Nanobody variants against a DUF3022 family protein

The target is a DUF3022 family protein from Burkholderiaceae.

Target sequence: MARPPFLFNDPLREHLARVISDLLPETAHFTDTQTEGGHPALRIDWTVSPFSRRHSKVTLDVVFVDSSLARYAAAPLNERARAEAVLRAYVEAVIGSMEEQYALGKETEPVSEVELGREFA

Starting nanobody, numbered sequentially along the chain: QVQLVETGGGLVQPGGSLRLSCAASGFDVSDYAMGWARQVPGKGLEWVSRIGILGVKKYQDSVKGRFTISRDNAKSTVYLQMNSLKPEDTAVYYCAKFLLSDLNSVDLWGQGTQVTVSS

The two are predicted to dock like this:
């Protein structure tokens, strides 16, 4: 069975995935999940080029800590827009760092995490 | 021999669409960041779009939602799909291959392809 690009049980995380989806490859797969500590998370994974001599899976977890997702859900629209801009900025920054590490030629399966707490909501 | 060849430019009316192609030879496009820049008449060279080595796409604000960069590694080709074209999109469009040692520096430019958006 082909893995769909969005697999959500949580409409709120589905919305946030759509907020950042244009920052990710069109092949990116989004899953709502949680960390071992029970924090809600949005997992994003994709593969880089099948013509690369190595097949590299890339994984990015967006983790909502300190009840930040609940505060976002309760926030008025203008506060949500600000939070969404913070999310986009954090995702862009971590992707840039992952690209630098991959360009150094030694990372075979880049894995990274970004935590969104009070700065988010 | 390493080269980039752009095709797909032309004359189109406002609101129209074009797809630019950048055929690469001499290297694997999947191993490098690739992008598009444009030379607008009366202005300097400005970046348009970039696709990173991890496949992440970036766009100049003025083209977001209208332009889409993509890469077909099997065909060794980078594309720029341009929809809802405006007269201010008139420019010579260049394909770019970025350096691995500095992901913000262009290693190689194509020859360019003219896009003219006019009534």
């Amino acid at each position: 069975m082909a893995r769909p690009p969005f697999l959500f049980n949580d409409p709120l995380r589905e919305h946030l995935a759509r907020v950042i989806s244009d920052l990710l490859p069109e092949t990116a797969h989004f899953t709502d999940t949680q960390t071992e500590g029970g924090h809600p998370a949005l997992r994003i994974d994709w593969t880089v080029s099948p013509f690369s001599r190595r097949h590299s899976k890339v994984t990015l977890d967006v983790v909502f800590v300190d009840s930040s997702l609940a505060r976002y859900a309760a926030a008025p629209l203008n506060e949500r827009a600000r939070a969404e801009a913070v999310l986009r900025a954090y995702v862009e920054a971590v992707i840039g760092s992952m690209e630098e590490q991959y360009a150094l030629g030694k990372e075979t399966e880049p894995v990274s995490e970004v935590e969104l707490g009070r700065e988010f909501a | 021999q390493v080269q980039l060849v752009e095709t797909g430019g032309g004359l189109v009316q406002p609101g129209g669409s074009l797809r630019l192609s950048c055929a690469a030879s001499g290297f694997d496009v999947s191993d490098y960041a690739m992008g598009w820049a444009r030379q607008v008449p009366g202005k300097g060279l400005e970046w348009v779009s970039r696709i990173g080595i991890l496949g992440v796409k970036k766009y100049q604000d003025s083209v977001k939602g209208r332009f889409t960069i993509s890469r077909d590694n099997a065909k060794s080709t980078v594309y720029l799909q341009m929809n809802s074209l405006k007269p201010e999109d008139t420019a010579v469009y260049y394909c770019a291959k970025f350096l691995l040692s500095d992901l913000n520096s262009v290693d190689l430019w194509g020859q360019g392809t003219q896009v003219t958006v006019s009534s």

All structures and changes in binding are computed predictions, not laboratory measurements.

1. The predicted effect of isoleucine in place of the binder's CDR3 Leu103 is roughly neutral. Leucine lies against target Glu99, Glu100 and Ala103, whereas isoleucine finds no lasting partner, and binder Lys57 loses its salt bridge to target Glu26. The contacts do not explain why this costs so little. The starting design remains the running best.

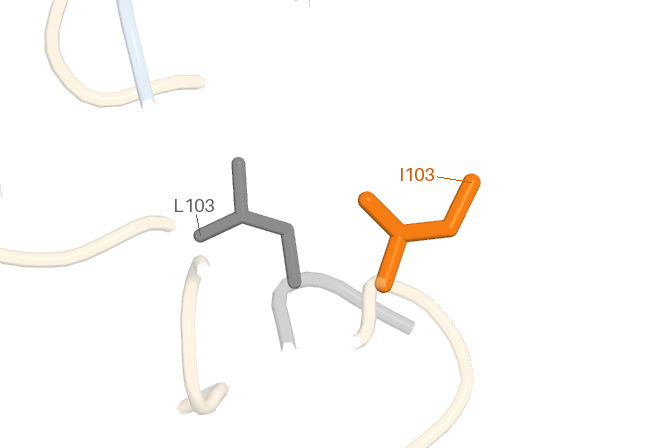
Isoleucine (orange) in place of Leu103 (gray, overlaid on the new pose), with no target residue (otherwise blue) near enough to draw. In every panel, a dashed line is a polar contact in that particular model; the text counts only contacts that most of the models share.

2. Serine in place of binder Asp31 and valine in place of Leu54 give a large loss in predicted affinity. Asp31, in CDR1, pairs with target Arg53, while Leu54, in CDR2, nestles among target Val48, Val58, Met98, Glu99 and Tyr102. The mutant cannot be placed reliably. Valine may be too short for this largely hydrophobic pocket, but either substitution could be responsible.

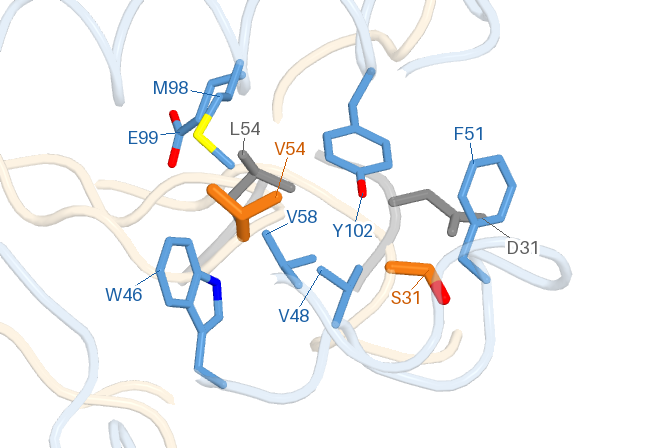
Valine in place of Leu54 and serine in place of Asp31, with target Val48, Phe51, Met98 and Tyr102.

3. With threonine in place of Arg50 and asparagine in place of Ile53, both in CDR2, binding is predicted to be disfavoured. Arg50 forms a salt bridge with target Glu99, and Ile53 covers target Glu99, Tyr102 and Ala103. No dependable pose emerges, plausibly because a charge pair and a nonpolar contact are removed together.

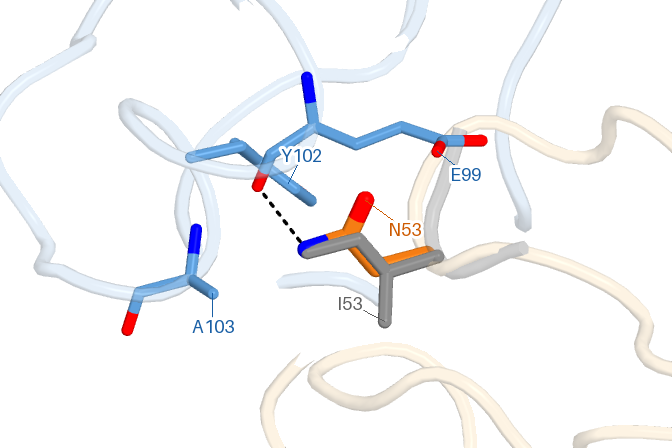
Asparagine in place of Ile53, with target Glu99, Tyr102 and Ala103.

4. The mutant with leucine in place of Ile53 is expected to associate more readily than the running best. Both residues touch target Glu99, Tyr102 and Ala103 and make a backbone hydrogen bond to Glu99, while binder Leu54 now loses contact with target Val58. Leucine's branching may suit the helix surface better, though the contacts show no clear cause. Leu53 is carried forward.

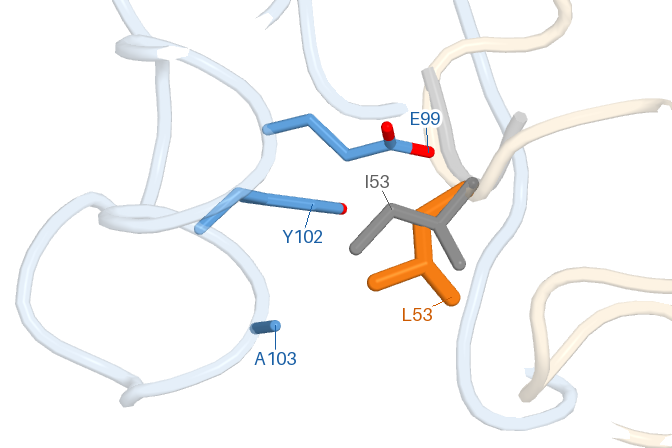
Leucine in place of Ile53, with target Glu99, Tyr102 and Ala103.

5. The modelled effect of glutamine in place of binder Asp31 and methionine in place of Leu54 is a large reduction in binding. In the running best, Asp31 rests on target Phe51, and Leu54 on target Met98, Glu99 and Tyr102. The mutant's placement is uncertain. Flexible methionine may fit less snugly, but its effect is not isolated.

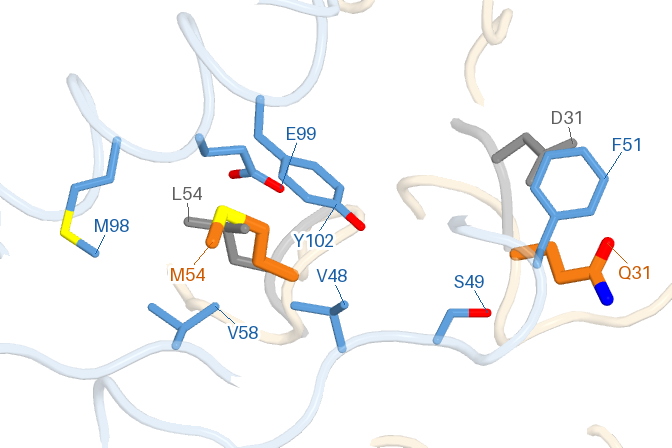
Methionine in place of Leu54 and glutamine in place of Asp31, with target Phe51, Met98 and Tyr102.

6. Phenylalanine in place of Gly55 in CDR2 brings a large loss in predicted affinity. Glycine only grazes target Pro25 and Val48, and the mutant has no convincing binding mode. A rigid aromatic ring is probably too bulky here.

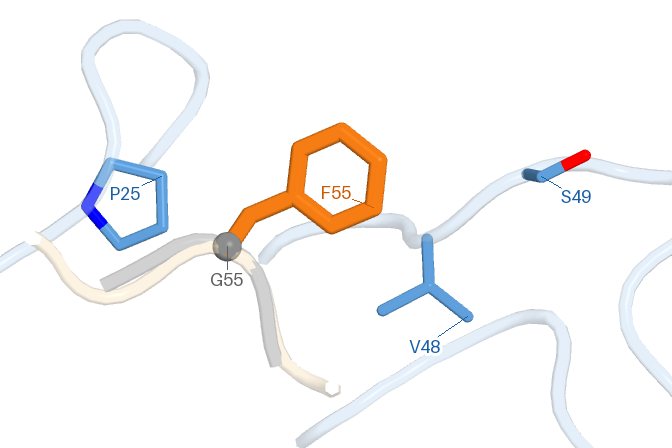
Phenylalanine in place of Gly55, with target Pro25, Val48 and Ser49.

7. With leucine in place of binder Arg50, interaction is predicted to be strongly disfavoured. Leucine cannot reproduce the salt bridge to target Glu99, and no reliable complex is obtained. This single substitution suggests that the charge pair anchors the interface.

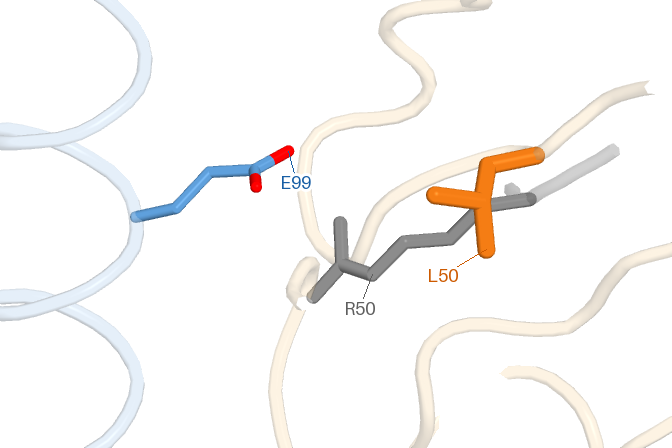
Leucine in place of Arg50, with target Glu99.

8. A binder with glutamate in place of Asp28 and phenylalanine in place of Leu54 is expected to associate more readily. Phe54 gives up leucine's backbone hydrogen bond to target Trp46, but packs against Trp46 and Val48 as well as Met98, Glu99 and Tyr102. Binder Val56 trades target Ile95 for Leu24, and binder Lys58 pairs with target Glu92. Fuller packing may help, though position 28 in CDR1, without steady contacts in either form, is not tested separately. Both substitutions are kept.

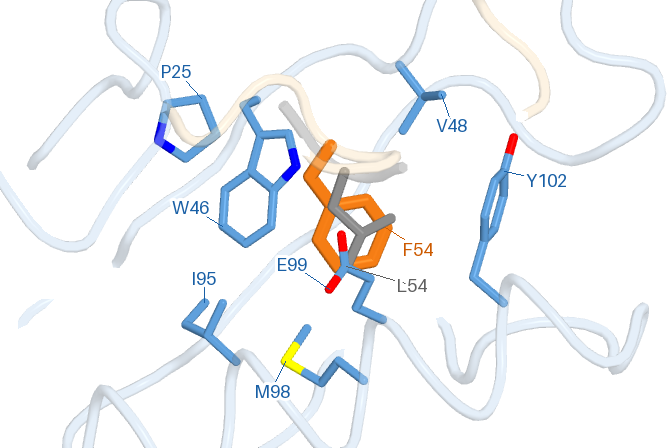
Phenylalanine in place of Leu54, with target Trp46, Val48, Met98 and Tyr102.

9. Arginine in place of binder Ser30 and glutamate in place of Leu103 produce a steep loss in predicted affinity. Position 30, in CDR1, only brushes the target either way. Glu103 loses leucine's contacts with target Glu99, Glu100 and Ala103, and binder Asn73 leaves target Phe51. Repulsion between the glutamates may contribute.

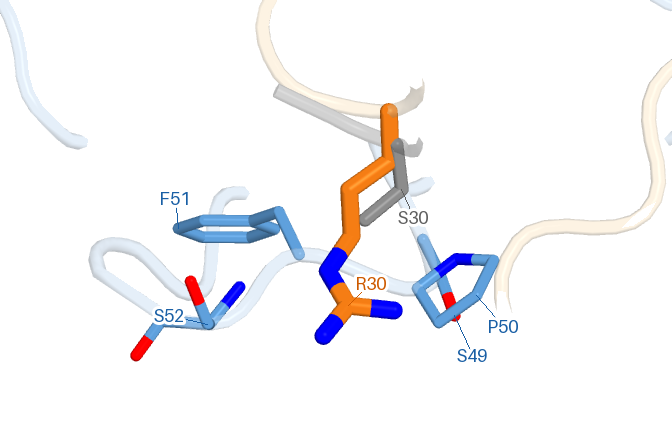
Arginine in place of Ser30, with target Ser49, Pro50, Phe51 and Ser52.

10. The computed effect of methionine in place of binder Asp31, with lysine in place of both Arg50 and Leu53, is a large reduction in binding. Asp31 is by now peripheral, but Arg50 and Leu53 both engage target Glu99. The mutant has no trustworthy pose. Lysine may mimic neither arginine's hydrogen bonding nor leucine's nonpolar packing.

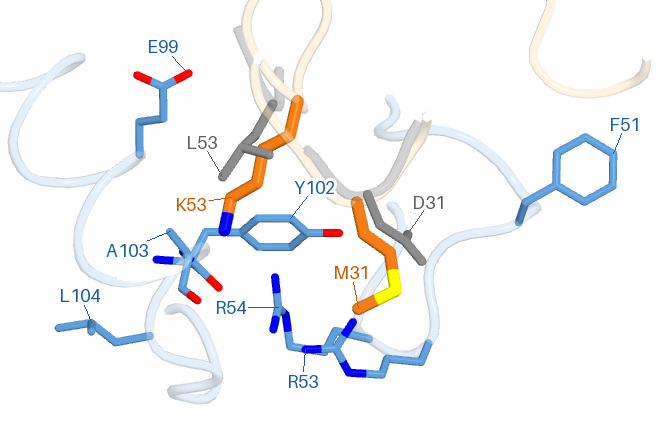
Lysine in place of Leu53 and methionine in place of Asp31, overlaid on the earlier pose with target Phe51, Arg53, Glu99 and Tyr102.

11. With asparagine in place of binder Ser30, tyrosine in place of Phe54 and alanine in place of Val56, modelled binding is strongly disfavoured. Ser30 is marginal, whereas Phe54 fills the pocket and Val56 meets target Leu23, Leu24 and Pro25. Burying a hydroxyl and trimming a hydrophobic contact could both be costly, but the new pose is too uncertain to tell.

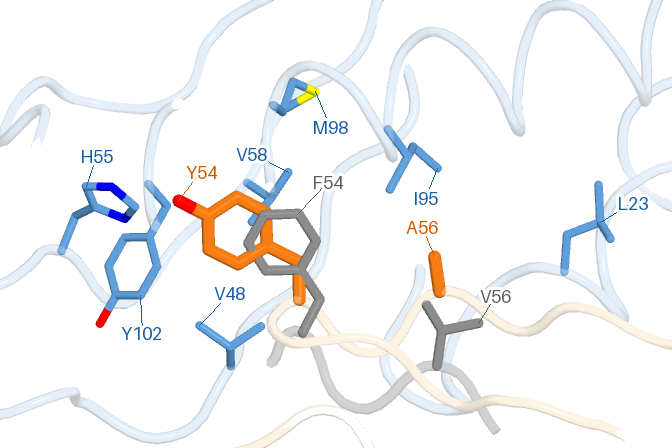
Tyrosine in place of Phe54 and alanine in place of Val56, with target Leu23, Val48, Met98 and Tyr102.

12. The mutant with leucine in place of Phe54 and tyrosine in place of CDR3 Leu100 is expected to associate less readily. Leu54 regains the hydrogen bond to target Trp46. Leu100 skims target Ala103 and Leu104, whereas Tyr100 lies on target Phe51. The pose shifts, with binder Leu53 losing its packing on target Glu99 and binder Val56 leaving target Leu24 and Pro25, which may outweigh the new contacts.

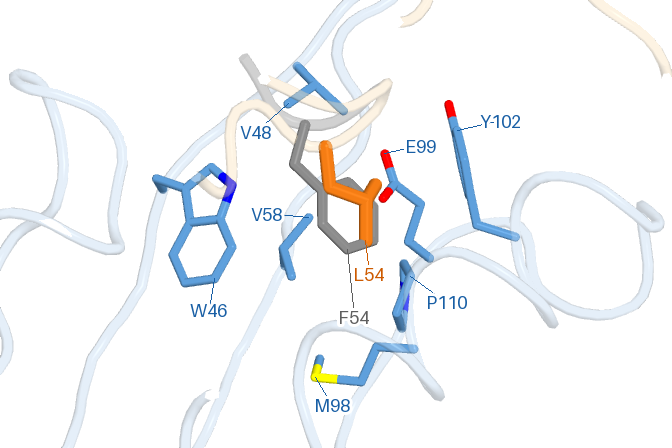
Leucine in place of Phe54, with target Trp46, Val58, Met98 and Tyr102.

13. The predicted effect of leucine in place of binder Phe54, aspartate in place of Gly55 and isoleucine in place of Leu103 is an improvement in binding. Leu54 hydrogen-bonds to target Trp46 and reaches Val58, while Asp55 takes over the contact with target Val48. Ile103 holds target Glu99 and Glu100 but not Ala103. Binder Val56 returns to target Ile95, and binder Lys58 loses its salt bridge. Positions 54 and 55 may complement each other, though no substitution is isolated. All three are carried forward.

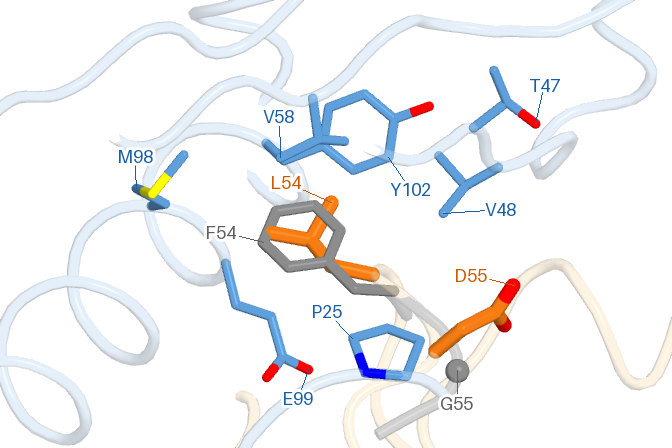
Leucine in place of Phe54 and aspartate in place of Gly55, with target Pro25, Val48, Val58 and Tyr102.

14. Lysine in place of binder Arg50 and methionine in place of Asp55 give a loss in predicted affinity. Met55 touches target Pro25 as well as Val48, but Lys50 fails to hold target Glu99, and binder Leu53 no longer packs there. Positive charge alone seems insufficient at position 50, although methionine may share responsibility.

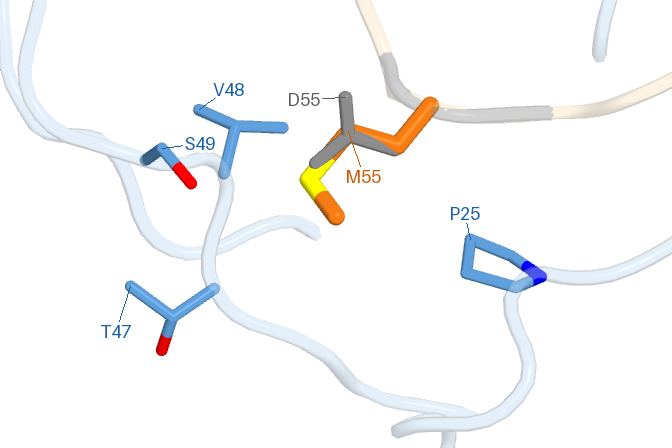
Methionine in place of Asp55, with target Pro25, Thr47, Val48 and Ser49.

15. With tyrosine in place of binder Arg50 and valine in place of Leu53, interaction is computed to be strongly disfavoured. Val53 retains leucine's partners, but Tyr50 scarcely reaches target Glu99, and binder Ile103 separates from target Glu99 and Glu100. New hydrogen bonds from binder Asp31 to target Ser52 apparently cannot offset these changes, including the missing salt bridge.

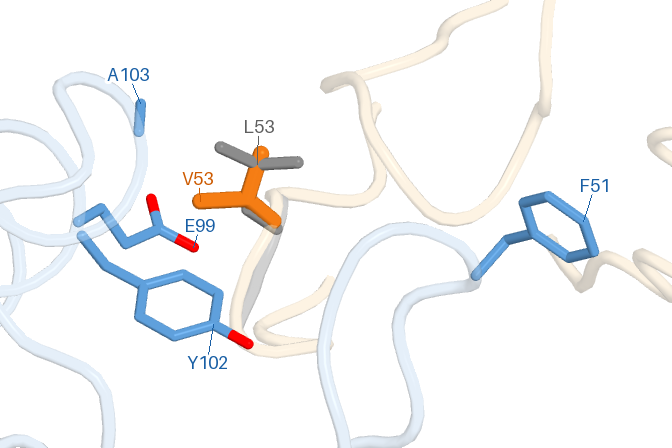
Valine in place of Leu53, with target Phe51, Glu99, Tyr102 and Ala103.

16. The mutant with leucine in place of Gly52 and histidine in place of Leu53, both in CDR2, is expected to associate far less readily. Leu52 presses on target Glu99, which glycine hardly touches, and His53 adds a hydrogen bond to it. The binder's Arg50 salt bridge and Ile103 packing disappear, suggesting that crowding Glu99 displaces better partners.

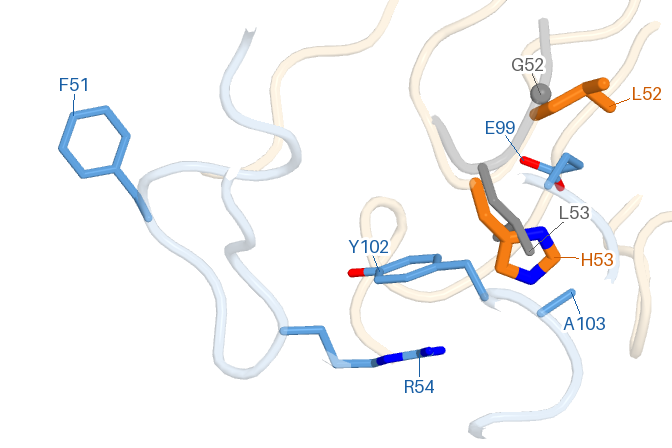
Histidine in place of Leu53 and leucine in place of Gly52, with target Glu99, Tyr102 and Ala103.

Mutant 13 is the best overall, differing from the start by Glu28, Leu53, Asp55 and Ile103. It is predicted to bind far better than the starting nanobody, with moderate confidence in the modelled interface.

Final sequence: QVQLVETGGGLVQPGGSLRLSCAASGFEVSDYAMGWARQVPGKGLEWVSRIGLLDVKKYQDSVKGRFTISRDNAKSTVYLQMNSLKPEDTAVYYCAKFLLSDINSVDLWGQGTQVTVSS

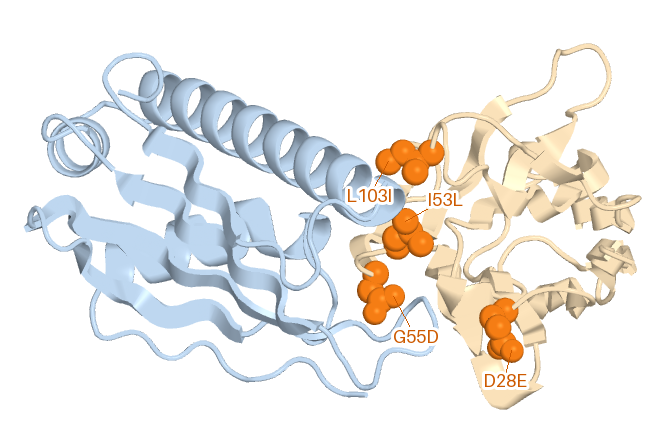
The final complex, with the target pale blue, the binder pale orange and side chains that differ from the start as orange spheres.

The predictions favour an interface carried by CDR2. Binder position 50 calls for arginine to pair with target Glu99, as every mutant replacing it fares worse, even with lysine. Leucine is preferred at 53, against the target helix bearing Tyr102 and Ala103. The pocket around target Met98 accepts leucine or phenylalanine at 54, depending on the accompanying residues. Support comes from binder Asp55 on target Val48, Val56 on target Pro25 and Ile95, Lys57 paired with target Glu26, Asp31 on target Phe51, and leucine or isoleucine at 103. The predictions argue against phenylalanine at 55. On the weaker evidence of combined substitutions, they also disfavour bulk at 52, polar residues at 53, valine, methionine or tyrosine at 54, and negative charge at 103.